Researcher: The target is the CRISPR system Cms protein Csm2, possibly just one domain of it.

Target sequence: MDNVVENVLKNIPDILRGNRKKLIENADAFGEHLARNKLSTSQIRNIFNEIKTMKKFEESKDRLLLLKPKLAYLAGRHGKRTRDGLVGAVPDMVKVLSKCIDEIHNEEDFENFKQFFEAVLAYHRYYGGE

Starting minibinder: MEGWTFDELLGILLDMLEKAREAHRKGELEEYMFDYVEKDVKMVARSKPSELEEIKRDPRIIGLVIFLRAFKPKEFEEAVRKYAN

Predicted complex (target, then binder):
């Protein structure tokens, strides 16, 4: 585990509460991290598309909660088991998304989460992610 | 899945594969997710019973069970009762 992922995880509460500076800075750093560790856009695009169909938080709570076990499955498929746990770009993305889901408590949090996720994907492309 | 024999694990997984197939047919499960479920259940079906402990530690199979239990909880509990008590 490296400092980028841990720093993003620490800042997720503030990001979801609407701290725009932290949202941009962490999406920039995390997008670069994912691109350099070769996250495929196809692997994450299906999750992003599912999230985009979720309009209102109250109507989407169960779907959002069900994302967590789906994400765990994807991490198991695409990660490498080491003595320190699962490693790789997909496990890193799963850790961050799962923490985000845990921190969504209302509509504003949900909108900030969607903005953060879109920014991460945009920076992933910016840094050459395929 | 702790305490299950190989045959119990496989029976549960094969039953749940059919539930996932039906869910996919109904549009309740994305094709890429169904393809993963199908591939991983078939991997277990091709395995030897002597490989049970390796299978139980495999992150793919751990994640598969976590997902199936959450996705179709009633059907999963029924499969457990049917094949493993």
């Amino acid at each position: 585990m490296d400092n980028v992922v841990e720093n993003v995880l620490k800042n997720i509460p503030d990001i979801l509460r609407g701290n725009r500076k932290k949202l941009i800075e962490n999406a920039d750093a995390f997008g670069e991290h994912l691109a350099r560790n070769k996250l495929s856009t196809s692997q994450i695009r299906n999750i992003f598309n599912e999230i985009k169909t979720m309009k209102k938080f109250e109507e989407s709570k169960d779907r959002l909660l069900l994302l967590k076990p789906k994400l765990a499955y994807l991490a198991g498929r695409h990660g490498k088991r080491t003595r320190d746990g699962l490693v790789g770009a997909v496990p890193d993305m799963v850790k961050v998304l799962s923490k985000c889901i845990d921190e969504i408590h209302n509509e504003e949090d949900f909108e900030n989460f969607k903005q953060f996720f879109e920014a991460v994907l945009a920076y992933h492309r910016y840094y050459g992610g395929e | 899945m702790e305490g299950w024999t190989f045959d119990e694990l496989l029976g549960i997984l094969l039953d749940m594969l059919e539930k996932a197939r039906e869910a996919h047919r109904k549009g309740e499960l994305e094709e890429y997710m169904f393809d993963y479920v199908e591939k991983d259940v078939k991997m277990v079906a091709r395995s030897k019973p002597s490989e049970l402990e390796e299978i139980k530690r495999d992150p793919r199979i751990i994640g598969l069970v976590i997902f199936l239990r959450a996705f179709k909880p009633k059907e999963f509990e029924e499969a457990v009762r049917k094949y493993a008590n």

All structures and binding effects here are computed predictions, with no experimental measurement behind them.

The first candidate changes the binder's lysine 42 to asparagine, at a helix 2 position with no steady target contact. What happens?

Modeller: It comes out level in the prediction, so the parent sequence, our best so far, stays. Asn42 makes no steady contact either.

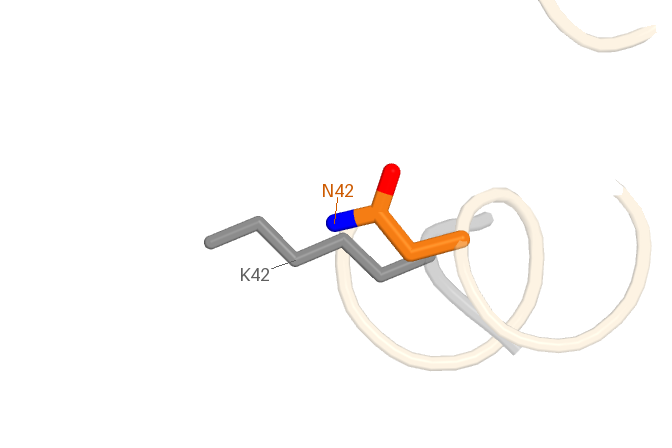
Lysine 42 to asparagine, with the old side chain gray and the new one orange; target residues, blue in close-ups, are too distant to appear. The close-ups each come from a single predicted structure, whose polar contacts are dashed; the discussion ignores those that don't recur across predictions.

Researcher: What about valine 37 to histidine, aspartate 40 to glutamate and glycine 63 to proline? All three touch the target's Tyr73, Gly63 only faintly. Val37 and Asp40 hydrogen-bond to it, and Asp40 also forms a salt bridge with the target's Arg77.

Modeller: This candidate comes out behind in the prediction. His37 loses contact, Glu40 only grazes Tyr73, and the binder's Phe67 leaves that ring too. Pro63 rests against the target's Ala72 and Tyr73, but the pocket around the tyrosine seems disrupted. No single mutation can be blamed.

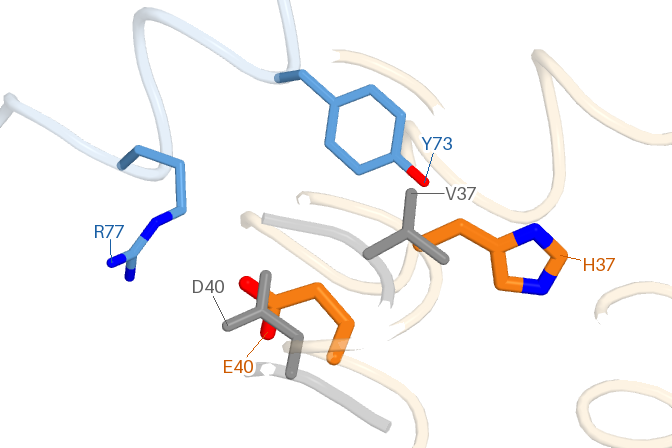
Aspartate 40 to glutamate and valine 37 to histidine, with the target's Tyr73 and Arg77.

Researcher: And arginine 57 to serine, in helix 3? The arginine just brushes the target's Arg81.

Modeller: The prediction hardly moves, and the parent sequence stays. Ser57 has no steady contact, so that light touch probably contributes little.

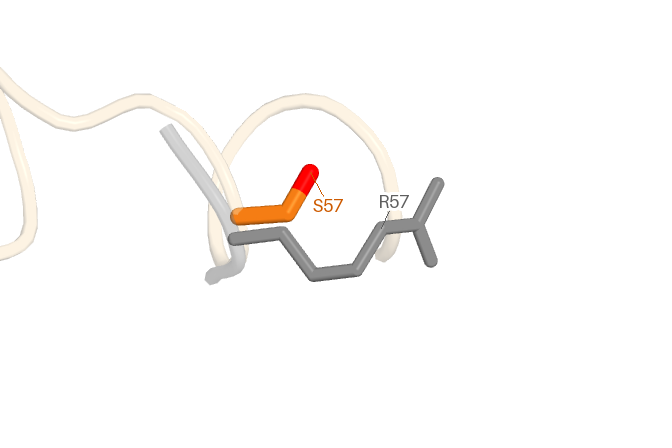
Arginine 57 to serine, with no target residue near enough to draw.

Researcher: Next come lysine 48 to proline, isoleucine 62 to valine and lysine 82 to arginine. Only Ile62 reaches the target, grazing Arg81.

Modeller: Together they come out ahead in the prediction and join the parent sequence. None of the new residues holds a target contact, so contacts don't explain the gain. Proline might stiffen the loop at 48, but its effect isn't isolated.

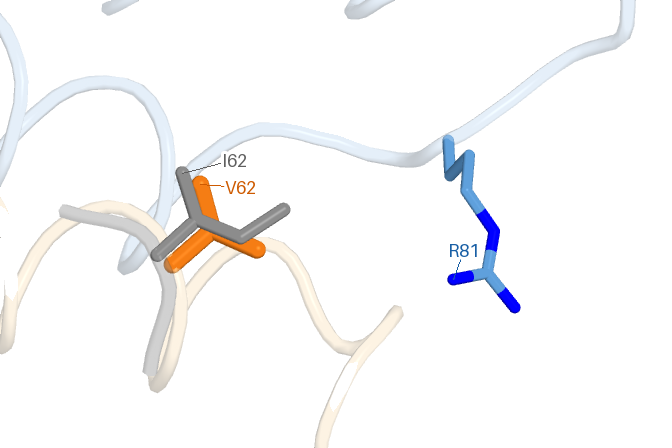
Isoleucine 62 to valine, with the target's Arg81.

Researcher: How does leucine 64 to valine fare? The leucine, in helix 4, lies against the target's Tyr73.

Modeller: It comes out behind in the prediction. Val64 still touches Tyr73, but a shorter side chain may cover the ring less well, and valine is less suited to a helix.

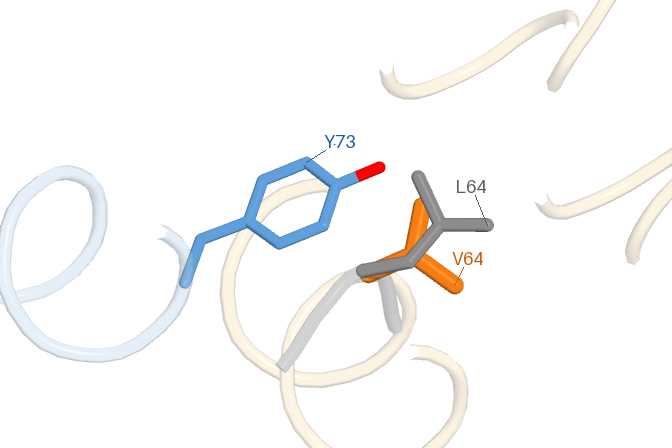
Leucine 64 to valine, with the target's Tyr73.

Researcher: Consider aspartate 40 to serine, arginine 60 to tryptophan and isoleucine 66 to valine. On the target, Asp40 holds Tyr73 and Arg77, Arg60 leans on Arg77, and Ile66 meets Pro69.

Modeller: The prediction puts this far behind, with no reliable placement of the binder. Serine cannot form the salt bridge and tryptophan may crowd the site, though their effects can't be separated.

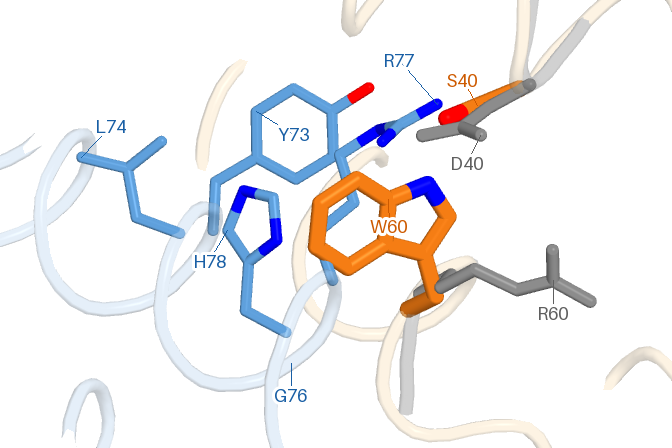
Arginine 60 to tryptophan and aspartate 40 to serine, overlaid on the earlier pose with the target's Tyr73, Gly76, Arg77 and His78.

Researcher: What of aspartate 40 to tyrosine, arginine 60 to tyrosine and alanine 70 to leucine? The first two sit by the target's Arg77, and the binder's Ala70 touches the target's Pro69.

Modeller: That candidate comes out far behind in the prediction, and its docking is uncertain. Losing the acid while adding bulk at close contacts is a plausible cause.

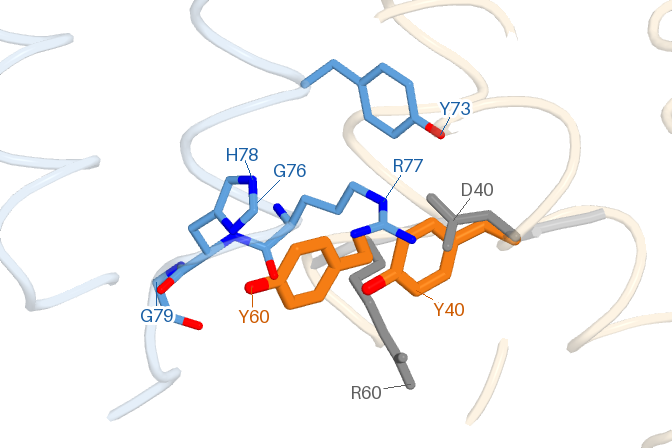
Arginine 60 and aspartate 40 each changed to tyrosine, overlaid on the earlier pose with the target's Tyr73, Gly76, Arg77 and His78.

Researcher: Take tyrosine 36 to aspartate alone. This helix 2 ring lies against the target's Tyr73, Leu74 and Arg77, with a backbone hydrogen bond to Tyr73.

Modeller: It falls far behind in the prediction. Asp36 keeps the backbone bond and gains a salt bridge with Arg77, but loses Leu74, while the binder's Ile66 leaves the target's Pro69. An added charge pair apparently cannot replace the ring's broad packing.

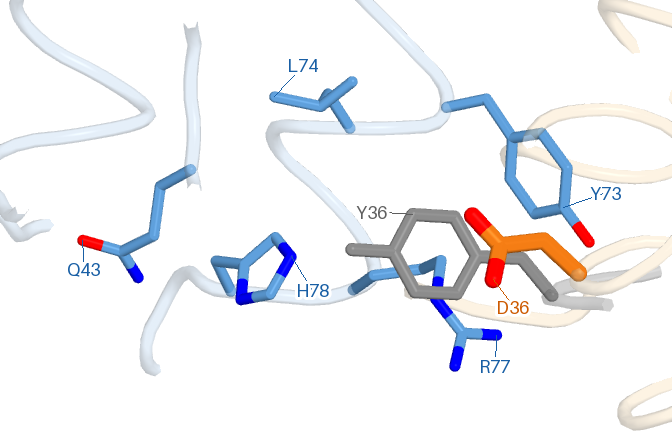
Tyrosine 36 to aspartate, with the target's Tyr73, Leu74, Arg77 and His78.

Researcher: Now aspartate 40 to asparagine, proline 59 to lysine and phenylalanine 67 to leucine. On the target, Asp40 pairs with Arg77, Pro59 nestles against Gly76, Arg81 and Leu86, and Phe67 covers Lys70 and Tyr73.

Modeller: These come out far behind in the prediction, without a trustworthy complex. The acid and the aromatic ring are gone, and lysine could bring positive charge near the target's arginines. Any of these might be responsible.

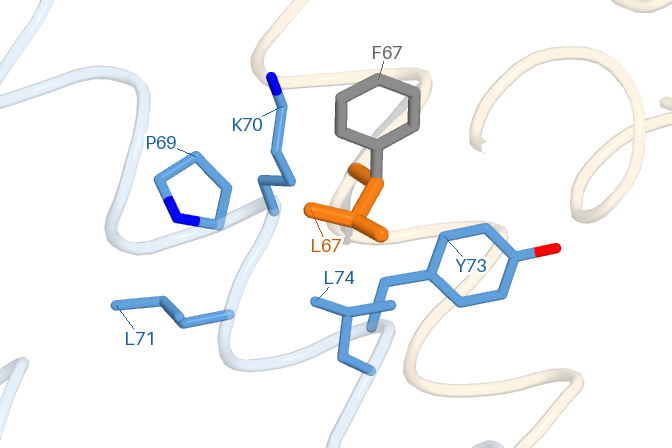
Phenylalanine 67 to leucine, overlaid on the earlier pose with the target's Pro69, Lys70 and Tyr73.

Researcher: And glutamate 30 to aspartate? This loop residue forms a salt bridge with the target's Lys70 and sits near its like-charged Glu50.

Modeller: The mutation comes out behind in the prediction. Asp30 loses the bridge yet remains near Glu50. It is probably too short to reach the lysine, keeping the repulsion without the attraction.

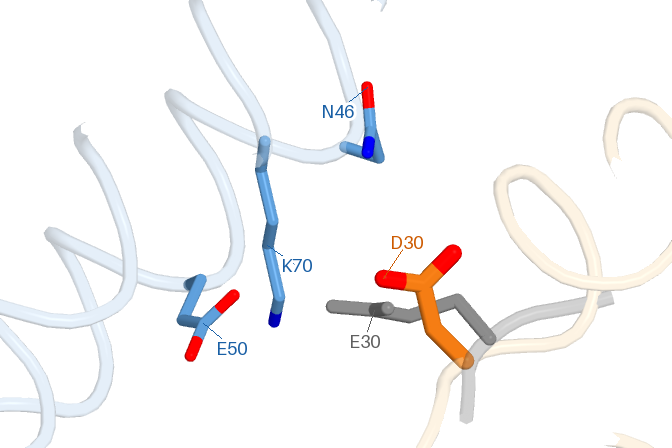
Glutamate 30 to aspartate, with the target's Asn46, Glu50 and Lys70.

Researcher: What does tyrosine 36 to arginine do? That replaces the ring lying on the target's Tyr73, Leu74 and Arg77.

Modeller: It lands far behind in the prediction, with no dependable binding pose. Arginine may be repelled by Arg77, but since aspartate also fares badly, losing the ring is the likelier shared cause.

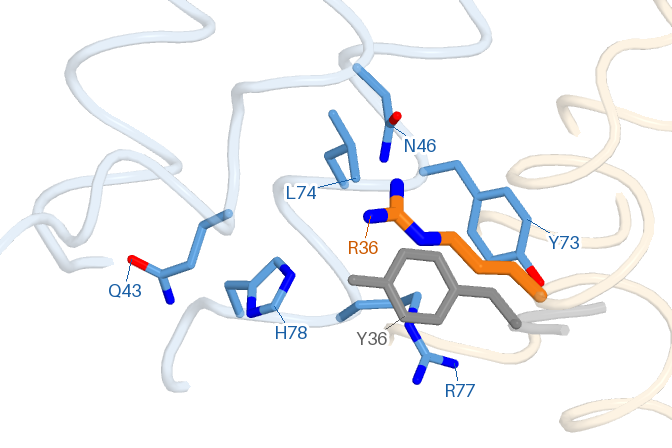
Tyrosine 36 to arginine, with the target's Tyr73, Leu74, Arg77 and His78.

Researcher: Next are methionine 33 to isoleucine, arginine 57 to lysine and lysine 74 to glutamate. Met33 spans the target's Lys70 and Tyr73, Arg57 now has a backbone hydrogen bond with its Arg81, and the binder's Lys74 has no steady contact.

Modeller: In the prediction, this set comes out behind. Ile33 keeps Lys70 but loses Tyr73, Lys57 only skims Arg81, and Glu74 stays clear of the target. Methionine's reach may matter, although this candidate doesn't isolate it.

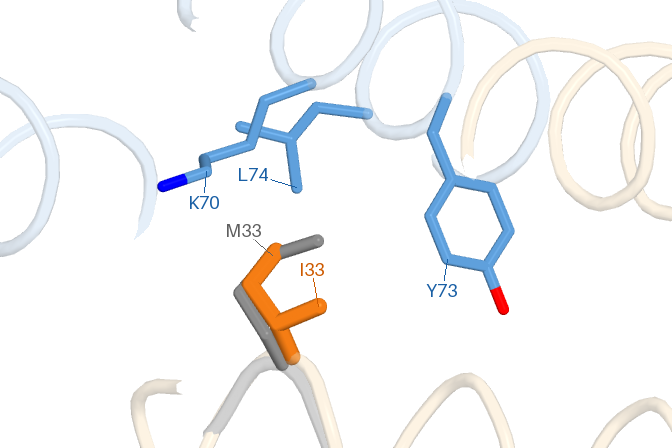
Methionine 33 to isoleucine, with the target's Lys70, Tyr73 and Leu74.

Researcher: How about tyrosine 36 to glutamate, leucine 64 to glutamate and phenylalanine 67 to methionine? All three original residues press against the target's Tyr73.

Modeller: The candidate comes out far behind in the prediction and cannot be placed with confidence. Swapping nonpolar surface for acids probably dismantles the pocket for that ring.

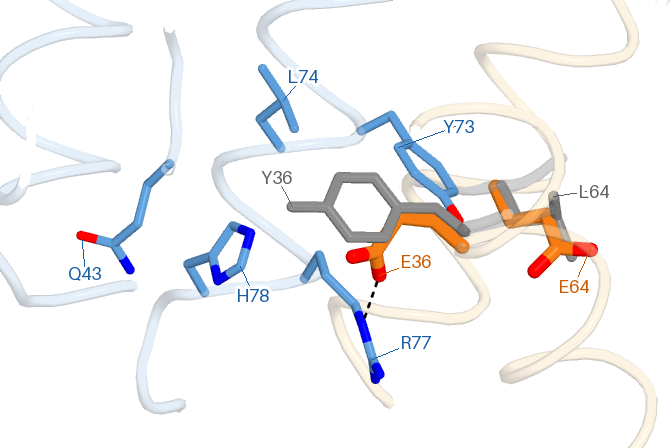
Tyrosine 36 and leucine 64 each changed to glutamate, with the target's Tyr73, Leu74 and Arg77.

Researcher: Then aspartate 35 to serine, glutamate 53 to arginine and arginine 60 to alanine? Only Arg60 has a steady contact, against the target's Arg77.

Modeller: This trio comes out ahead in the prediction and is carried forward. Ala60 still touches Arg77 and adds a backbone-to-backbone hydrogen bond with the target's Gly76, while Ser35 and Arg53 make no steady contact. A small, neutral residue may let the backbones approach, but the credit belongs to the group.

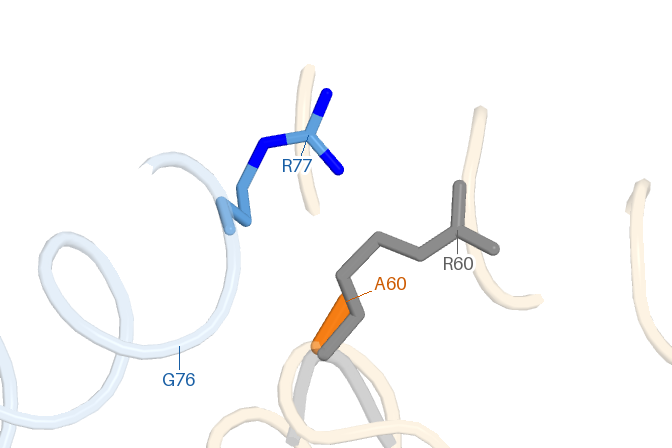
Arginine 60 to alanine, with the target's Gly76 and Arg77.

Researcher: What about tyrosine 32 to glutamine, methionine 33 to arginine and arginine 57 to leucine? On the target, Tyr32 rests on Asn46, Met33 on Lys70 and Tyr73, and Arg57 has its backbone bond with Arg81.

Modeller: They come out far behind in the prediction, leaving the pose unresolved. An arginine beside Lys70 could be repelled, and losing the ring at 32 may add to the damage.

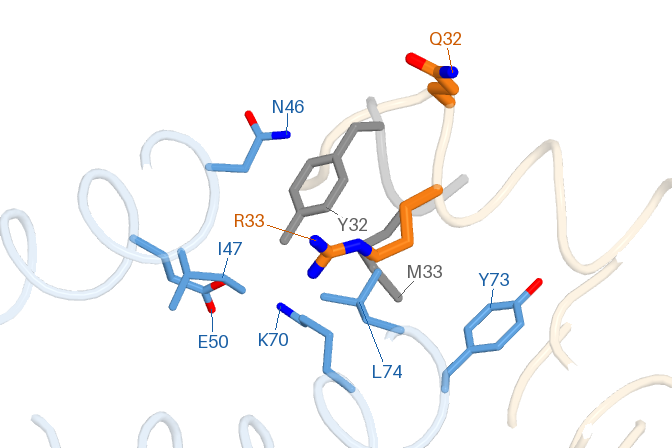
Methionine 33 to arginine and tyrosine 32 to glutamine, overlaid on the earlier pose with the target's Asn46, Lys70 and Tyr73.

Researcher: And glutamate 31 to aspartate? It lies in helix 2 without a steady target contact.

Modeller: It comes out ahead in the prediction and enters the parent sequence. Asp31 has no steady contact either, so the interface offers no explanation. Aspartate often stabilizes the start of a helix, which might apply here.

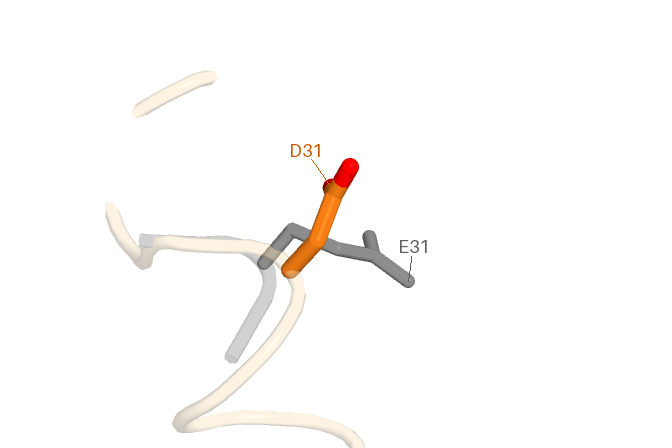
Glutamate 31 to aspartate, with no target residue close enough to show.

Researcher: Consider methionine 33 to aspartate, tyrosine 36 to aspartate and glutamate 54 to alanine. Met33 and Tyr36 flank the target's Tyr73, Tyr36 also hydrogen-bonds to its His78, and Glu54 now forms a salt bridge with its Arg81.

Modeller: The prediction places this far behind. Asp33 and Asp36 pair with the target's Lys70 and Arg77, but the His78 bond goes, as do the bridges from the binder's positions 30 and 54. Again, matching charges seems a poor substitute for packing.

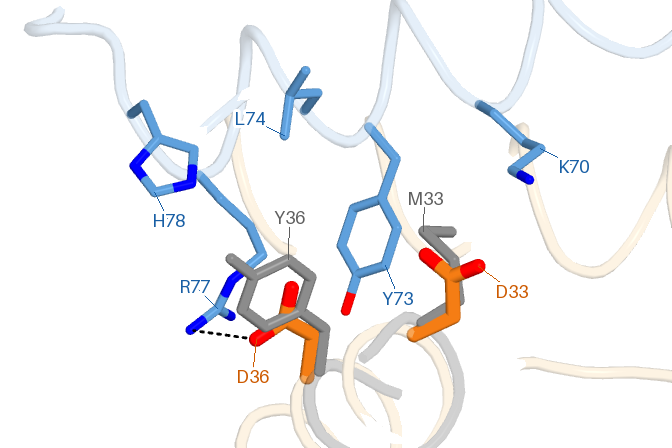
Tyrosine 36 and methionine 33 each changed to aspartate, with the target's Lys70, Tyr73, Arg77 and His78.

Researcher: What happens with methionine 33 to tryptophan alone, where methionine touches the target's Lys70 and Tyr73?

Modeller: It comes out behind in the prediction. Trp33 keeps those contacts, adds the target's Ile47 and Leu74, and hydrogen-bonds to its Glu50. However, the binder's Glu54 loses Arg81 and its Ile66 loses Pro69. The bulky ring may shift the binder, gaining locally at a cost elsewhere.

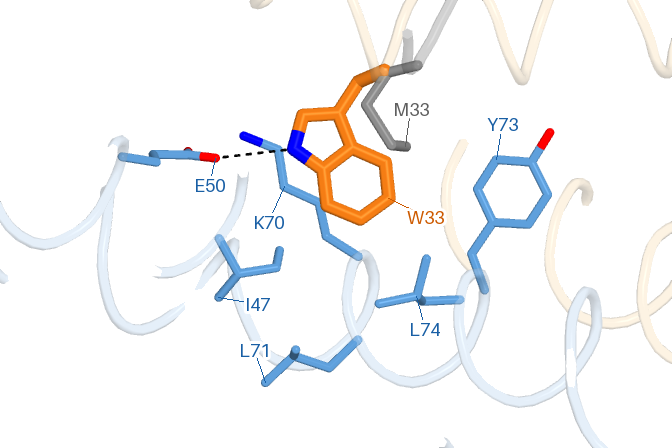
Methionine 33 to tryptophan, with the target's Ile47, Glu50, Lys70, Tyr73 and Leu74.

Researcher: And glutamate 30 to aspartate, glycine 63 to arginine and alanine 70 to valine? On the target, Glu30 pairs with Lys70, Gly63 grazes Ala72 and Tyr73, and Ala70 touches Pro69.

Modeller: This candidate comes out far behind in the prediction. Asp30 trades Lys70 for the target's Asn46, Val70 keeps Pro69, and Arg63 reaches Ala72, Tyr73 and Leu86. Meanwhile the binder loses Val37's packing, Glu54's salt bridge and Ala60's backbone bond. Arginine may wedge the surfaces apart, though the mutation at 30 is already unfavorable alone.

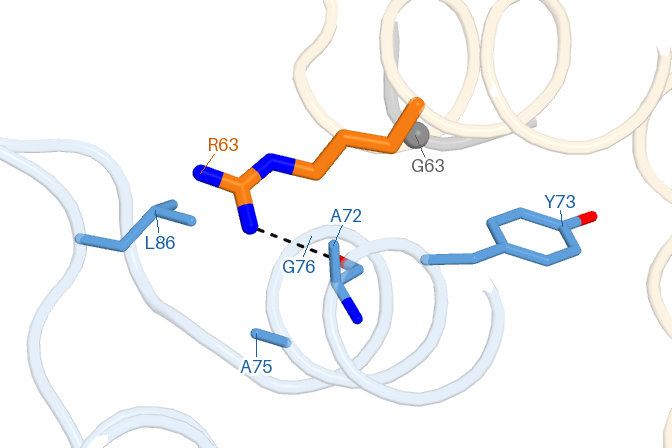
Glycine 63 to arginine, with the target's Ala72, Tyr73 and Leu86.

Researcher: Which design is best overall, and what does this target want?

Modeller: The best is the parent sequence carrying Asp31, Ser35, Pro48, Arg53, Ala60, Val62 and Arg82. It comes out far ahead of the start in the prediction, with a confidently modelled interface.

Final sequence: MEGWTFDELLGILLDMLEKAREAHRKGELEDYMFSYVEKDVKMVARSPPSELREIKRDPAIVGLVIFLRAFKPKEFEEAVRRYAN

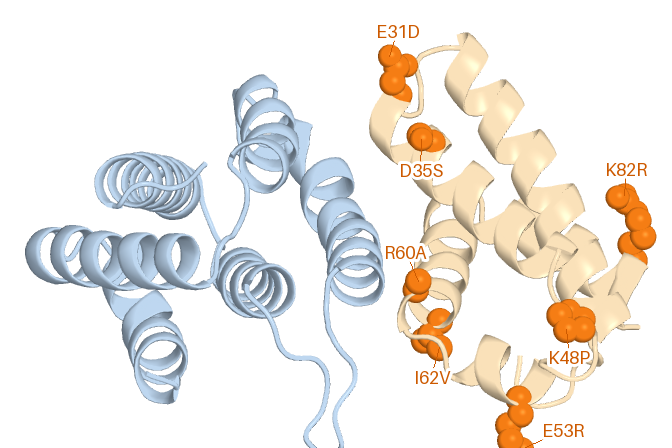
The final complex, with the target pale blue, the binder pale orange and side chains that differ from the start as orange spheres.

Modeller: The predictions favor enclosing the target's Tyr73 with binder helices 2 and 4. That means an aromatic ring at 36, flexible methionine at 33 and leucine at 64, alongside Val37 and Phe67, whose support comes only from combined mutations. Around this core, the binder's Tyr32 meets the target's Asn46, Ile66 and Ala70 meet Pro69, and Pro59 meets Gly76, Arg81 and Leu86.

They also favor binder acids facing the target's positive residues: full-length glutamate at 30 for Lys70 and, less directly supported, Asp40 for Arg77 and Glu54 for Arg81. Small residues appear to suit binder positions 60 and 63. The changes to avoid are trading core packing for charge, shortening the side chains at 30 or 64, and adding bulk that makes new contacts while breaking established ones.